# Designing a nanobody against the bacterial RQC P-site tRNA stabilizing factor

The target is the bacterial RQC P-site tRNA stabilizing factor, or possibly one domain of it: MRLDLFLKISRLIKRRTLAKEYCEKGLVKVNGEVGKPGKKVREGDIIELETPEGYRKVEILKIPSGNVSKKEASSLYRILEERRWLE

The starting nanobody, numbered sequentially along its chain, is: QVQLQESGGGLVQPGGSLRLSCAASGFTSSRYWDSWVRQAPGEGREWVSSILWNSDIAYYADSVKGRFTIARDNVKNTLYLLMDSLKSDDTAVYYCARIIARVGEGSWGQGTQVTVSS

Predicted starting complex, target first:
Amino acid sequence: MRLDLFLKISRLIKRRTLAKEYCEKGLVKVNGEVGKPGKKVREGDIIELETPEGYRKVEILKIPSGNVSKKEASSLYRILEERRWLE
Amino acid sequence: QVQLQESGGGLVQPGGSLRLSCAASGFTSSRYWDSWVRQAPGEGREWVSSILWNSDIAYYADSVKGRFTIARDNVKNTLYLLMDSLKSDDTAVYYCARIIARVGEGSWGQGTQVTVSS
Repeated sequence: MRLDLFLKISRLIKRRTLAKEYCEKGLVKVNGEVGKPGKKVREGDIIELETPEGYRKVEILKIPSGNVSKKEASSLYRILEERRWLE
Repeated sequence: QVQLQESGGGLVQPGGSLRLSCAASGFTSSRYWDSWVRQAPGEGREWVSSILWNSDIAYYADSVKGRFTIARDNVKNTLYLLMDSLKSDDTAVYYCARIIARVGEGSWGQGTQVTVSS
């Protein structure tokens, strides 16, 4: 699955166009390297995401076949580290 | 260390406009987010808008998208928030913040009150 699509489906980033922008700006890493929007991700990959609201490091648990519910989206990954700028 | 000072708050009618300013003094050598955050009475802090160091690309909370515009003047070292179509729900103390990327430590202004009331 493309990185930008996974970020959207998992609701780590709300919109796919915004996910693509974050990747292009170097705000998303996959396994320690800056991830391009079209990078293929798989189960076990480590995503680091920096946003205006904070930082998250997650492990991909499941690659879905399509869109998922809001409740199911949070089950696609495990949070390894999280910081919020607002505290 | 950077110091931040907000200004431009006040009383405005619903549908009105305000421009907030945040003057920064000092220097930041790391990557950072310049942000606006607001806090309504009895509420937690709510992120409003941010812009990344060396970028013109702005990010907005859904609650303000299309109504608010963040801007930065690097020559004046000043951050702005242009607020249009103000609603009573926008009543809050507005803070600017400079947050060091990845670390999350940063500097905060003292806040400026915005009141939207008829």

All structures and binding outcomes here are computed predictions, with no measurements behind them.

## The CDRs and the surface around target E50 and P52

Binder S30, W53 and G106 make no consistent target contact. Does changing S to G at position 30, W to Y at position 53 and G to A at position 106 improve recognition? No, predicted recognition is unaffected, and the starting design remains the baseline. The replacements find no lasting partners either.

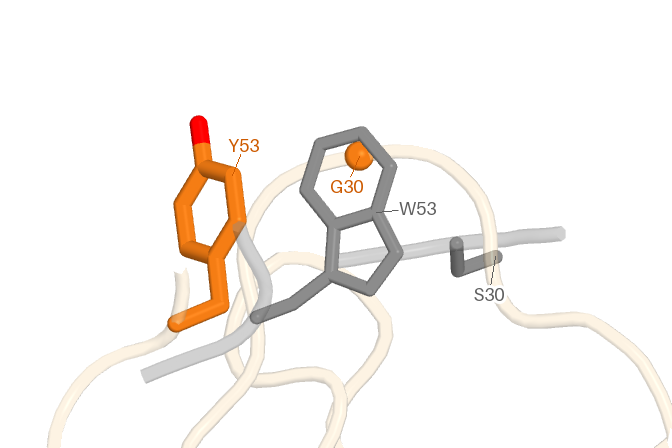
W to Y at position 53 and S to G at position 30, with old side chains gray, new ones orange and no target residues (blue elsewhere) near enough to draw. In every panel, a dashed line is a polar contact in that particular model; the text goes by what most predictions agree on, which may be fewer bonds.

Binder S50, in CDR2, rests against target P52. Could S to K at position 50 weaken the interaction? Yes, it is predicted to. No reliable bound structure emerges; perhaps a long, charged lysine cannot fit where serine does.

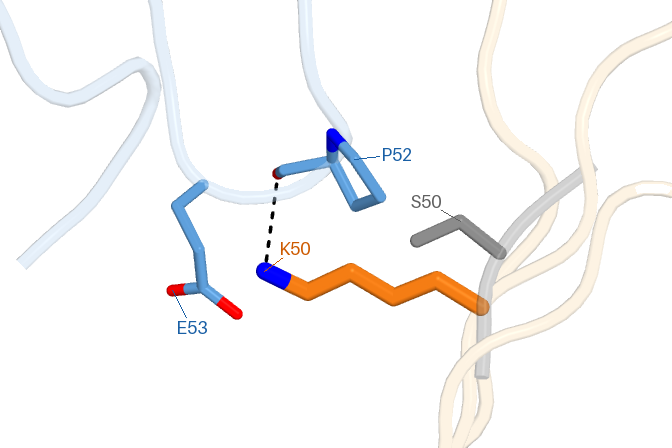
S to K at position 50, beside target P52 and E53.

Binder W33, in CDR1, lies against target L27, T51 and P52 and hydrogen-bonds to E50. Would W to Y at position 33 mature affinity? No, predicted affinity erodes. The binding geometry becomes uncertain, but the smaller, hydroxyl-bearing ring may cover this patch poorly.

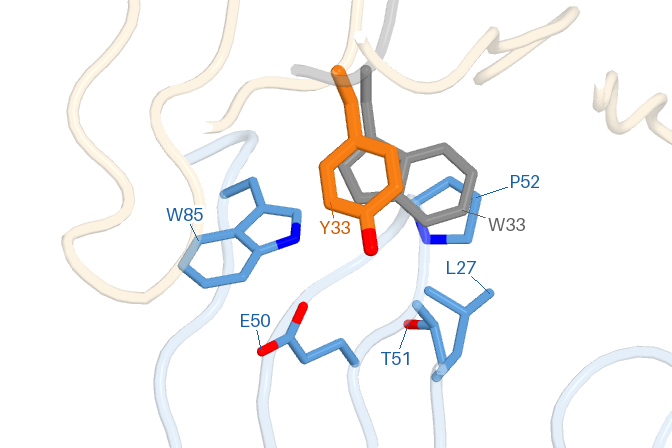
W to Y at position 33, near target L27, T51 and P52.

Would W to V at position 33, facing that same patch, give you a better binder? No, expect a worse one. There is no trustworthy complex to inspect, though valine probably lacks the reach of a ring.

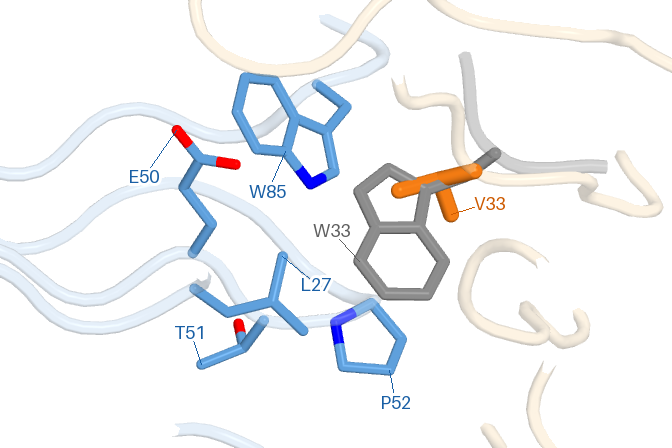
W to V at position 33, near target L27, T51 and P52.

Binder I99, in CDR3, touches target W85. After I to T at position 99, does binding go down? No, modelled binding stays level. Threonine still meets W85, suggesting that a smaller branched side chain suffices.

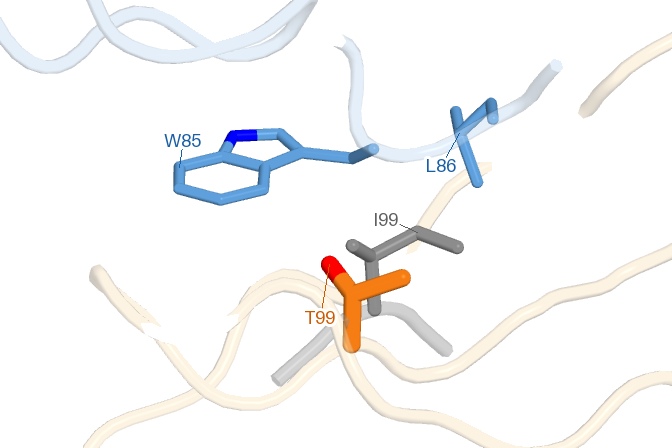
I to T at position 99, beside target W85 and L86.

Binder R102, in CDR3, sits near the similarly charged target K29 and makes a backbone hydrogen bond to E50. Does R to V at position 102 improve recognition? No, computed recognition is about the same. Valine only grazes target R83, so any relief from repulsion may be offset by lost contact.

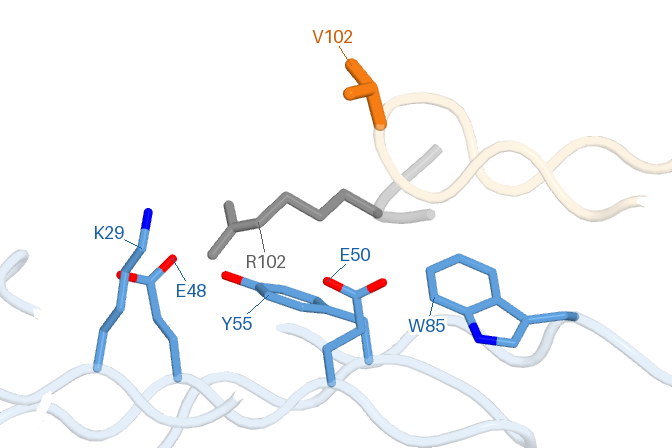
R to V at position 102, near target K29 and E50.

Binder Y59, in CDR2, contacts target L18, Y22 and P52 and hydrogen-bonds to E21. Could Y to F at position 59 weaken the interaction? Unlikely; it is expected to stay similar. Phenylalanine keeps the ring contacts without the hydrogen bond, so the hydroxyl appears dispensable.

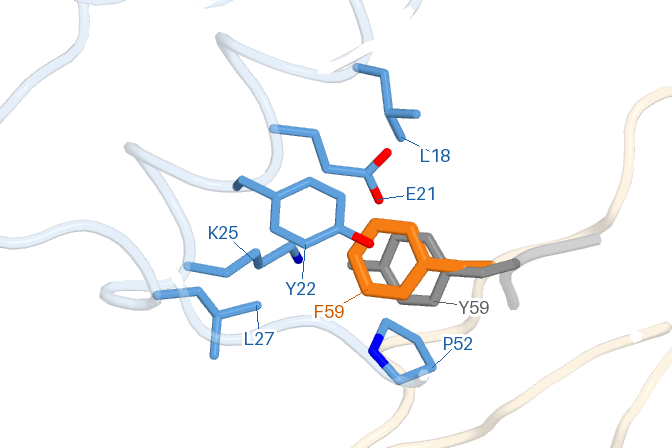
Y to F at position 59, among target L18, E21, Y22 and P52.

Would R to Q at position 102, removing the charge beside target K29, count as affinity maturation? No, predicted affinity stays flat. Glutamine retains the backbone hydrogen bond to target E50, and the charge seems to matter little.

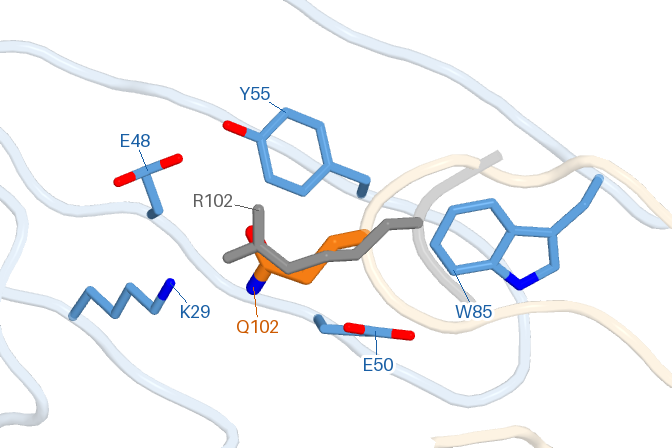
R to Q at position 102, near target K29 and E50.

Binder L52, in CDR2, leans on target L27. Would ordering a variant with L to V at position 52 get you a better binder? No, the prediction is a worse one. Its placement on the target is unreliable, but the shorter valine plausibly fails to reach L27.

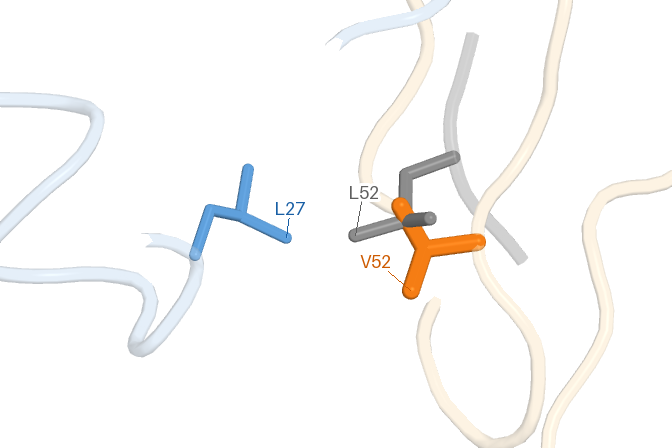
L to V at position 52, beside target L27.

The baseline still has R102 near target K29 and E50. After R to M at position 102, does binding fall? No, it holds level in the model. Methionine keeps the backbone bond and settles against target E50 and Y55, with no evident benefit.

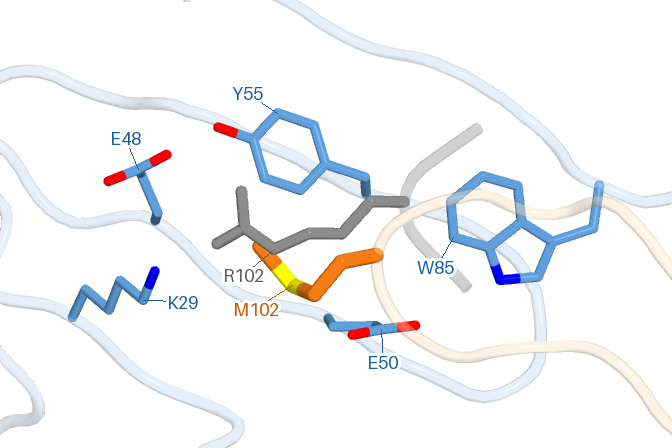
R to M at position 102, near target K29, E50 and Y55.

## CDR3 along the strand carrying target E50

Binder A101 only brushes target E50. Does A to V at position 101 improve recognition? No, predicted recognition is unchanged. Valine meets E50 more fully, but binder I57 loses contact with target E21 and binder R102 loses its backbone bond to E50, possibly cancelling the gain.

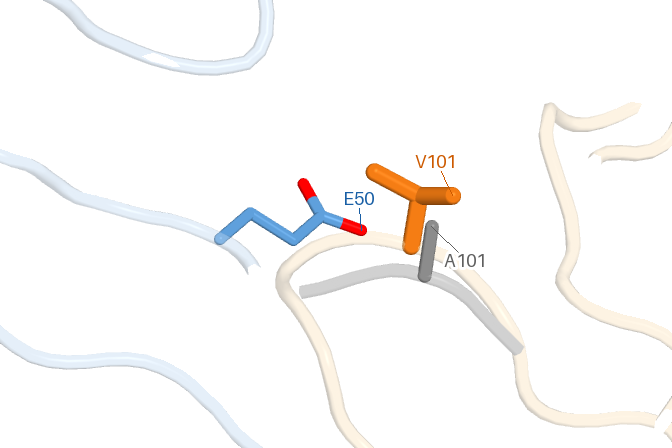
A to V at position 101, beside target E50.

Could A to L at position 101, replacing the same lightly engaged alanine, weaken the interaction? Unlikely; it is predicted to strengthen it, and this variant becomes the baseline. Leucine presses against target E50, binder W33 gains a hydrogen bond to the backbone of target T51, and binder R102 meets target Y55. The longer side chain may fill a gap and help seat its neighbours.

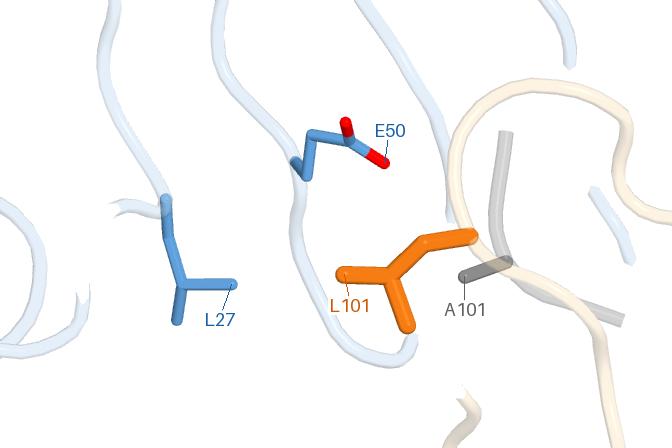
A to L at position 101, beside target L27 and E50.

Binder R102 now forms a salt bridge with target E48 and backbone bonds to E50 and R83. Binder V103 skims target R83 and W85, while binder G104 just reaches W85. Would R to M at position 102, V to L at position 103 and G to F at position 104 together mature affinity? No, computed affinity erodes.

M102 lies against target E50 and Y55, L103 makes no lasting contact, and F104 covers target Y55, R83 and W85. Losing the polar bonds or glycine's flexibility could outweigh the new packing, but no single change can be blamed.

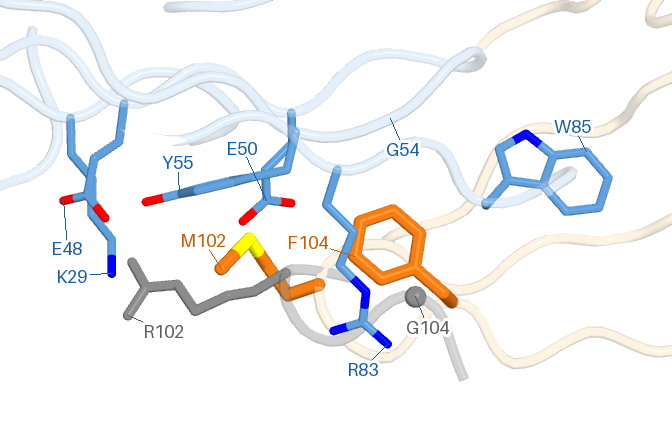
R to M at position 102 and G to F at position 104, near target E50, Y55, R83 and W85.

## CDR1 and CDR2 between target P52 and the helix

In the baseline, W33 contacts target L27, T51 and P52 and bonds to the T51 backbone. Would W to F at position 33 give you a better binder? No, a worse one is predicted. Phenylalanine still touches T51 and P52 but gives up L27 and the hydrogen bond, while binder L101 slips off target E50. These losses probably account for the decline.

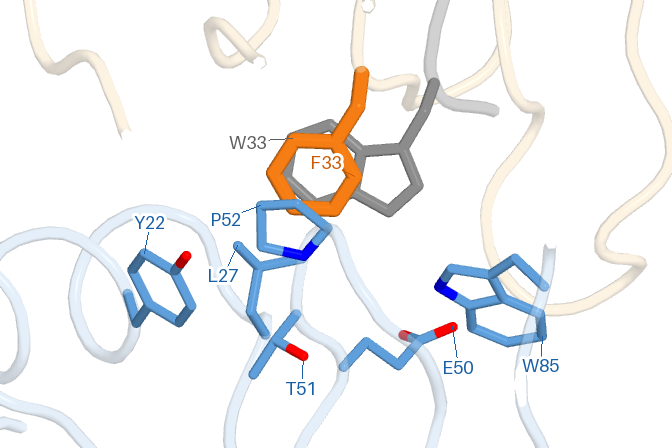
W to F at position 33, near target L27, T51 and P52.

Binder I57, in CDR2, touches target E21. After I to F at position 57, does binding drop? No, predicted binding stays level. The ring spreads across target L18, E21, Y22, K25 and L27, while binder Y59 stops packing against E21. The contacts do not clearly explain why the wider coverage brings no gain.

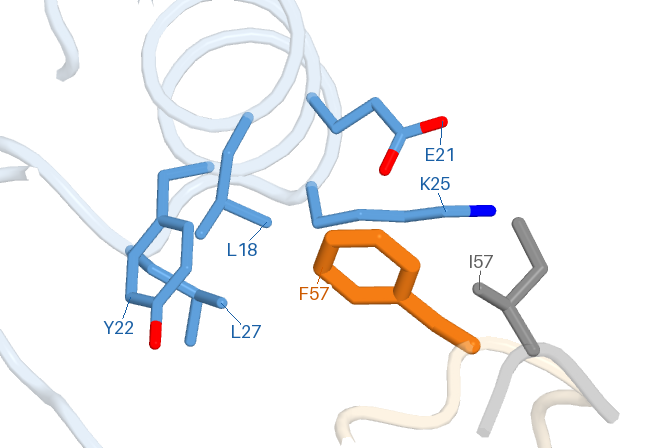
I to F at position 57, among target L18, E21, Y22, K25 and L27.

Binder Y59 now rests on target L18, E21 and Y22, hydrogen-bonding to E21. Does Y to R at position 59 improve recognition? No, modelled recognition worsens. Arginine contacts target L18 and P52, and binder R31 gains a bond to the target K25 backbone. However, binder W33 loses its bond to target T51 and binder R102 leaves target Y55. Reduced coverage of the helix may add to the cost.

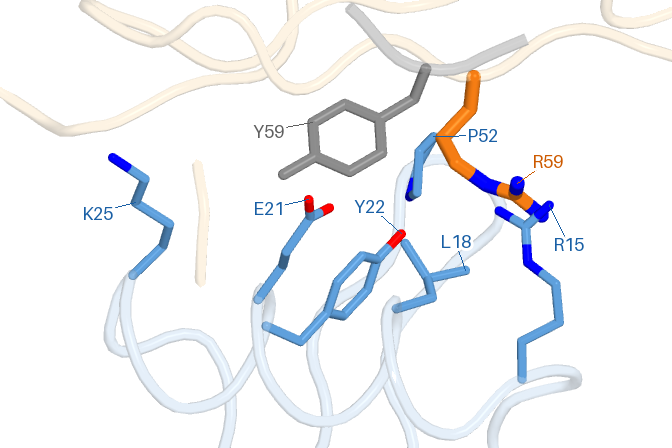
Y to R at position 59, near target R15, L18, E21 and Y22.

The baseline thus keeps W33 by target L27, T51 and P52, with I57 and Y59 on the helix. Could combining W to F at position 33, I to F at position 57 and Y to R at position 59 weaken the interaction? Unlikely; it is predicted to become far stronger, and all three changes enter the baseline.

F33 now reaches target L27 as well as T51 and P52. F57 again spans the helix and L27, while R59 contacts target L18 and P52 despite the nearby positive charge of R15. Individually, two of these changes hurt and one is neutral, so the benefit belongs to the combination. Perhaps F57 replaces the aromatic coverage lost at position 59, while the smaller F33 lets the surfaces settle together.

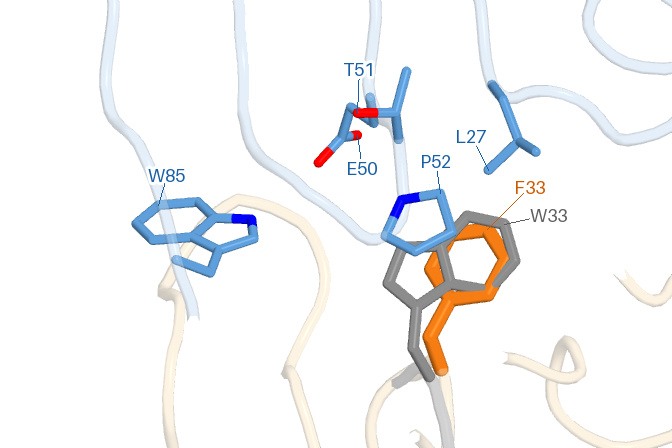
W to F at position 33 in the combined variant, near target L27, T51 and P52.

## CDR3 between the target's tail and E50

Binder E105 has no consistent target partner. Would E to W at position 105 mature affinity? Yes, predicted affinity rises, and the change joins the baseline. Tryptophan lies against target W85 and L86 and hydrogen-bonds to the W85 backbone. Binder R45 replaces W108 against target L86, and binder I99 gains contact with target P52. Burying the hydrophobic tail is a likely source of the benefit.

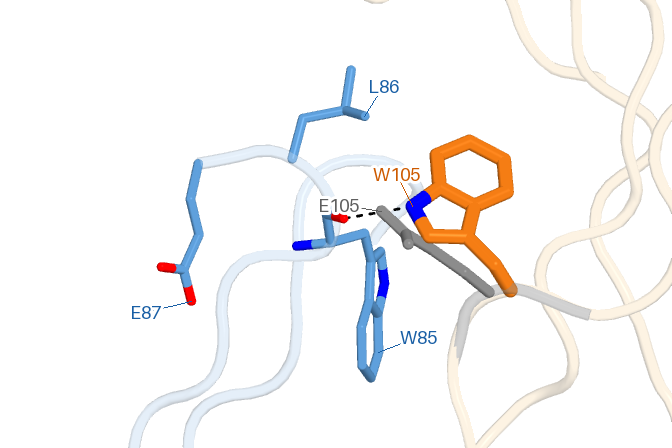
E to W at position 105, beside target W85, L86 and E87.

Binder L101 now touches target L27 and E50. Would ordering L to T at position 101 get you a better binder? No, expect a worse one, so leucine stays. Threonine hydrogen-bonds to E50 but loses leucine's packing, and binder I99 parts from target P52. Nonpolar reach seems worth more here than a polar bond.

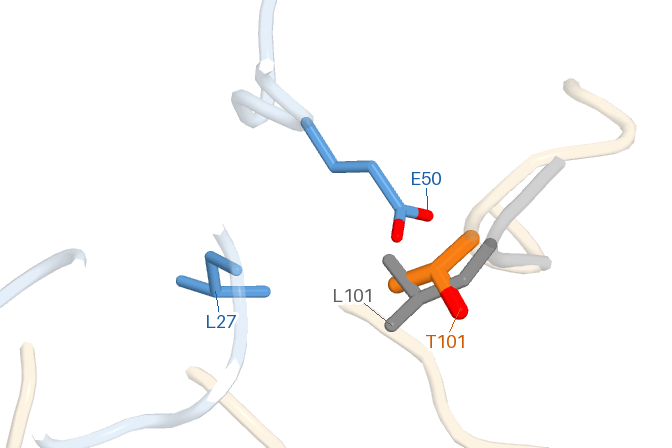
L to T at position 101, beside target L27 and E50.

## The whole interface

The best design carries F33, F57, R59, L101 and W105, and is predicted to bind far better than the start, with a confidently modelled interface: QVQLQESGGGLVQPGGSLRLSCAASGFTSSRYFDSWVRQAPGEGREWVSSILWNSDFARYADSVKGRFTIARDNVKNTLYLLMDSLKSDDTAVYYCARIILRVGWGSWGQGTQVTVSS

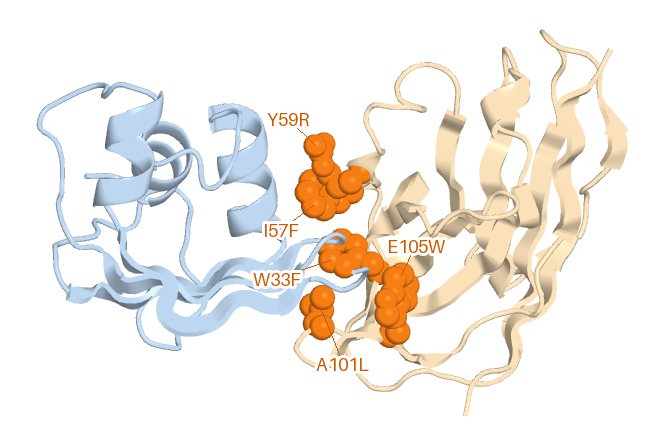
The final complex, with the target pale blue, the binder pale orange and side chains that differ from the start as orange spheres.

The predictions favor broad nonpolar coverage of the target's helix, its L27 and P52 patch, and its tail. In the binder's CDR3, that means leucine at position 101 to reach target L27 and E50, and tryptophan at position 105 to cover W85 and L86. In CDR1 and CDR2, they favor F33, F57 and R59 as a set, supported by a small serine at position 50 and leucine at position 52.

They disfavor lysine at binder position 50, valine at 52, threonine at 101, lone changes to tyrosine or valine at 33, and either F33 or R59 introduced alone. Positions 99 and 102 tolerate the single changes tried without gaining from them, whereas introducing M102, L103 and F104 together lowers predicted binding.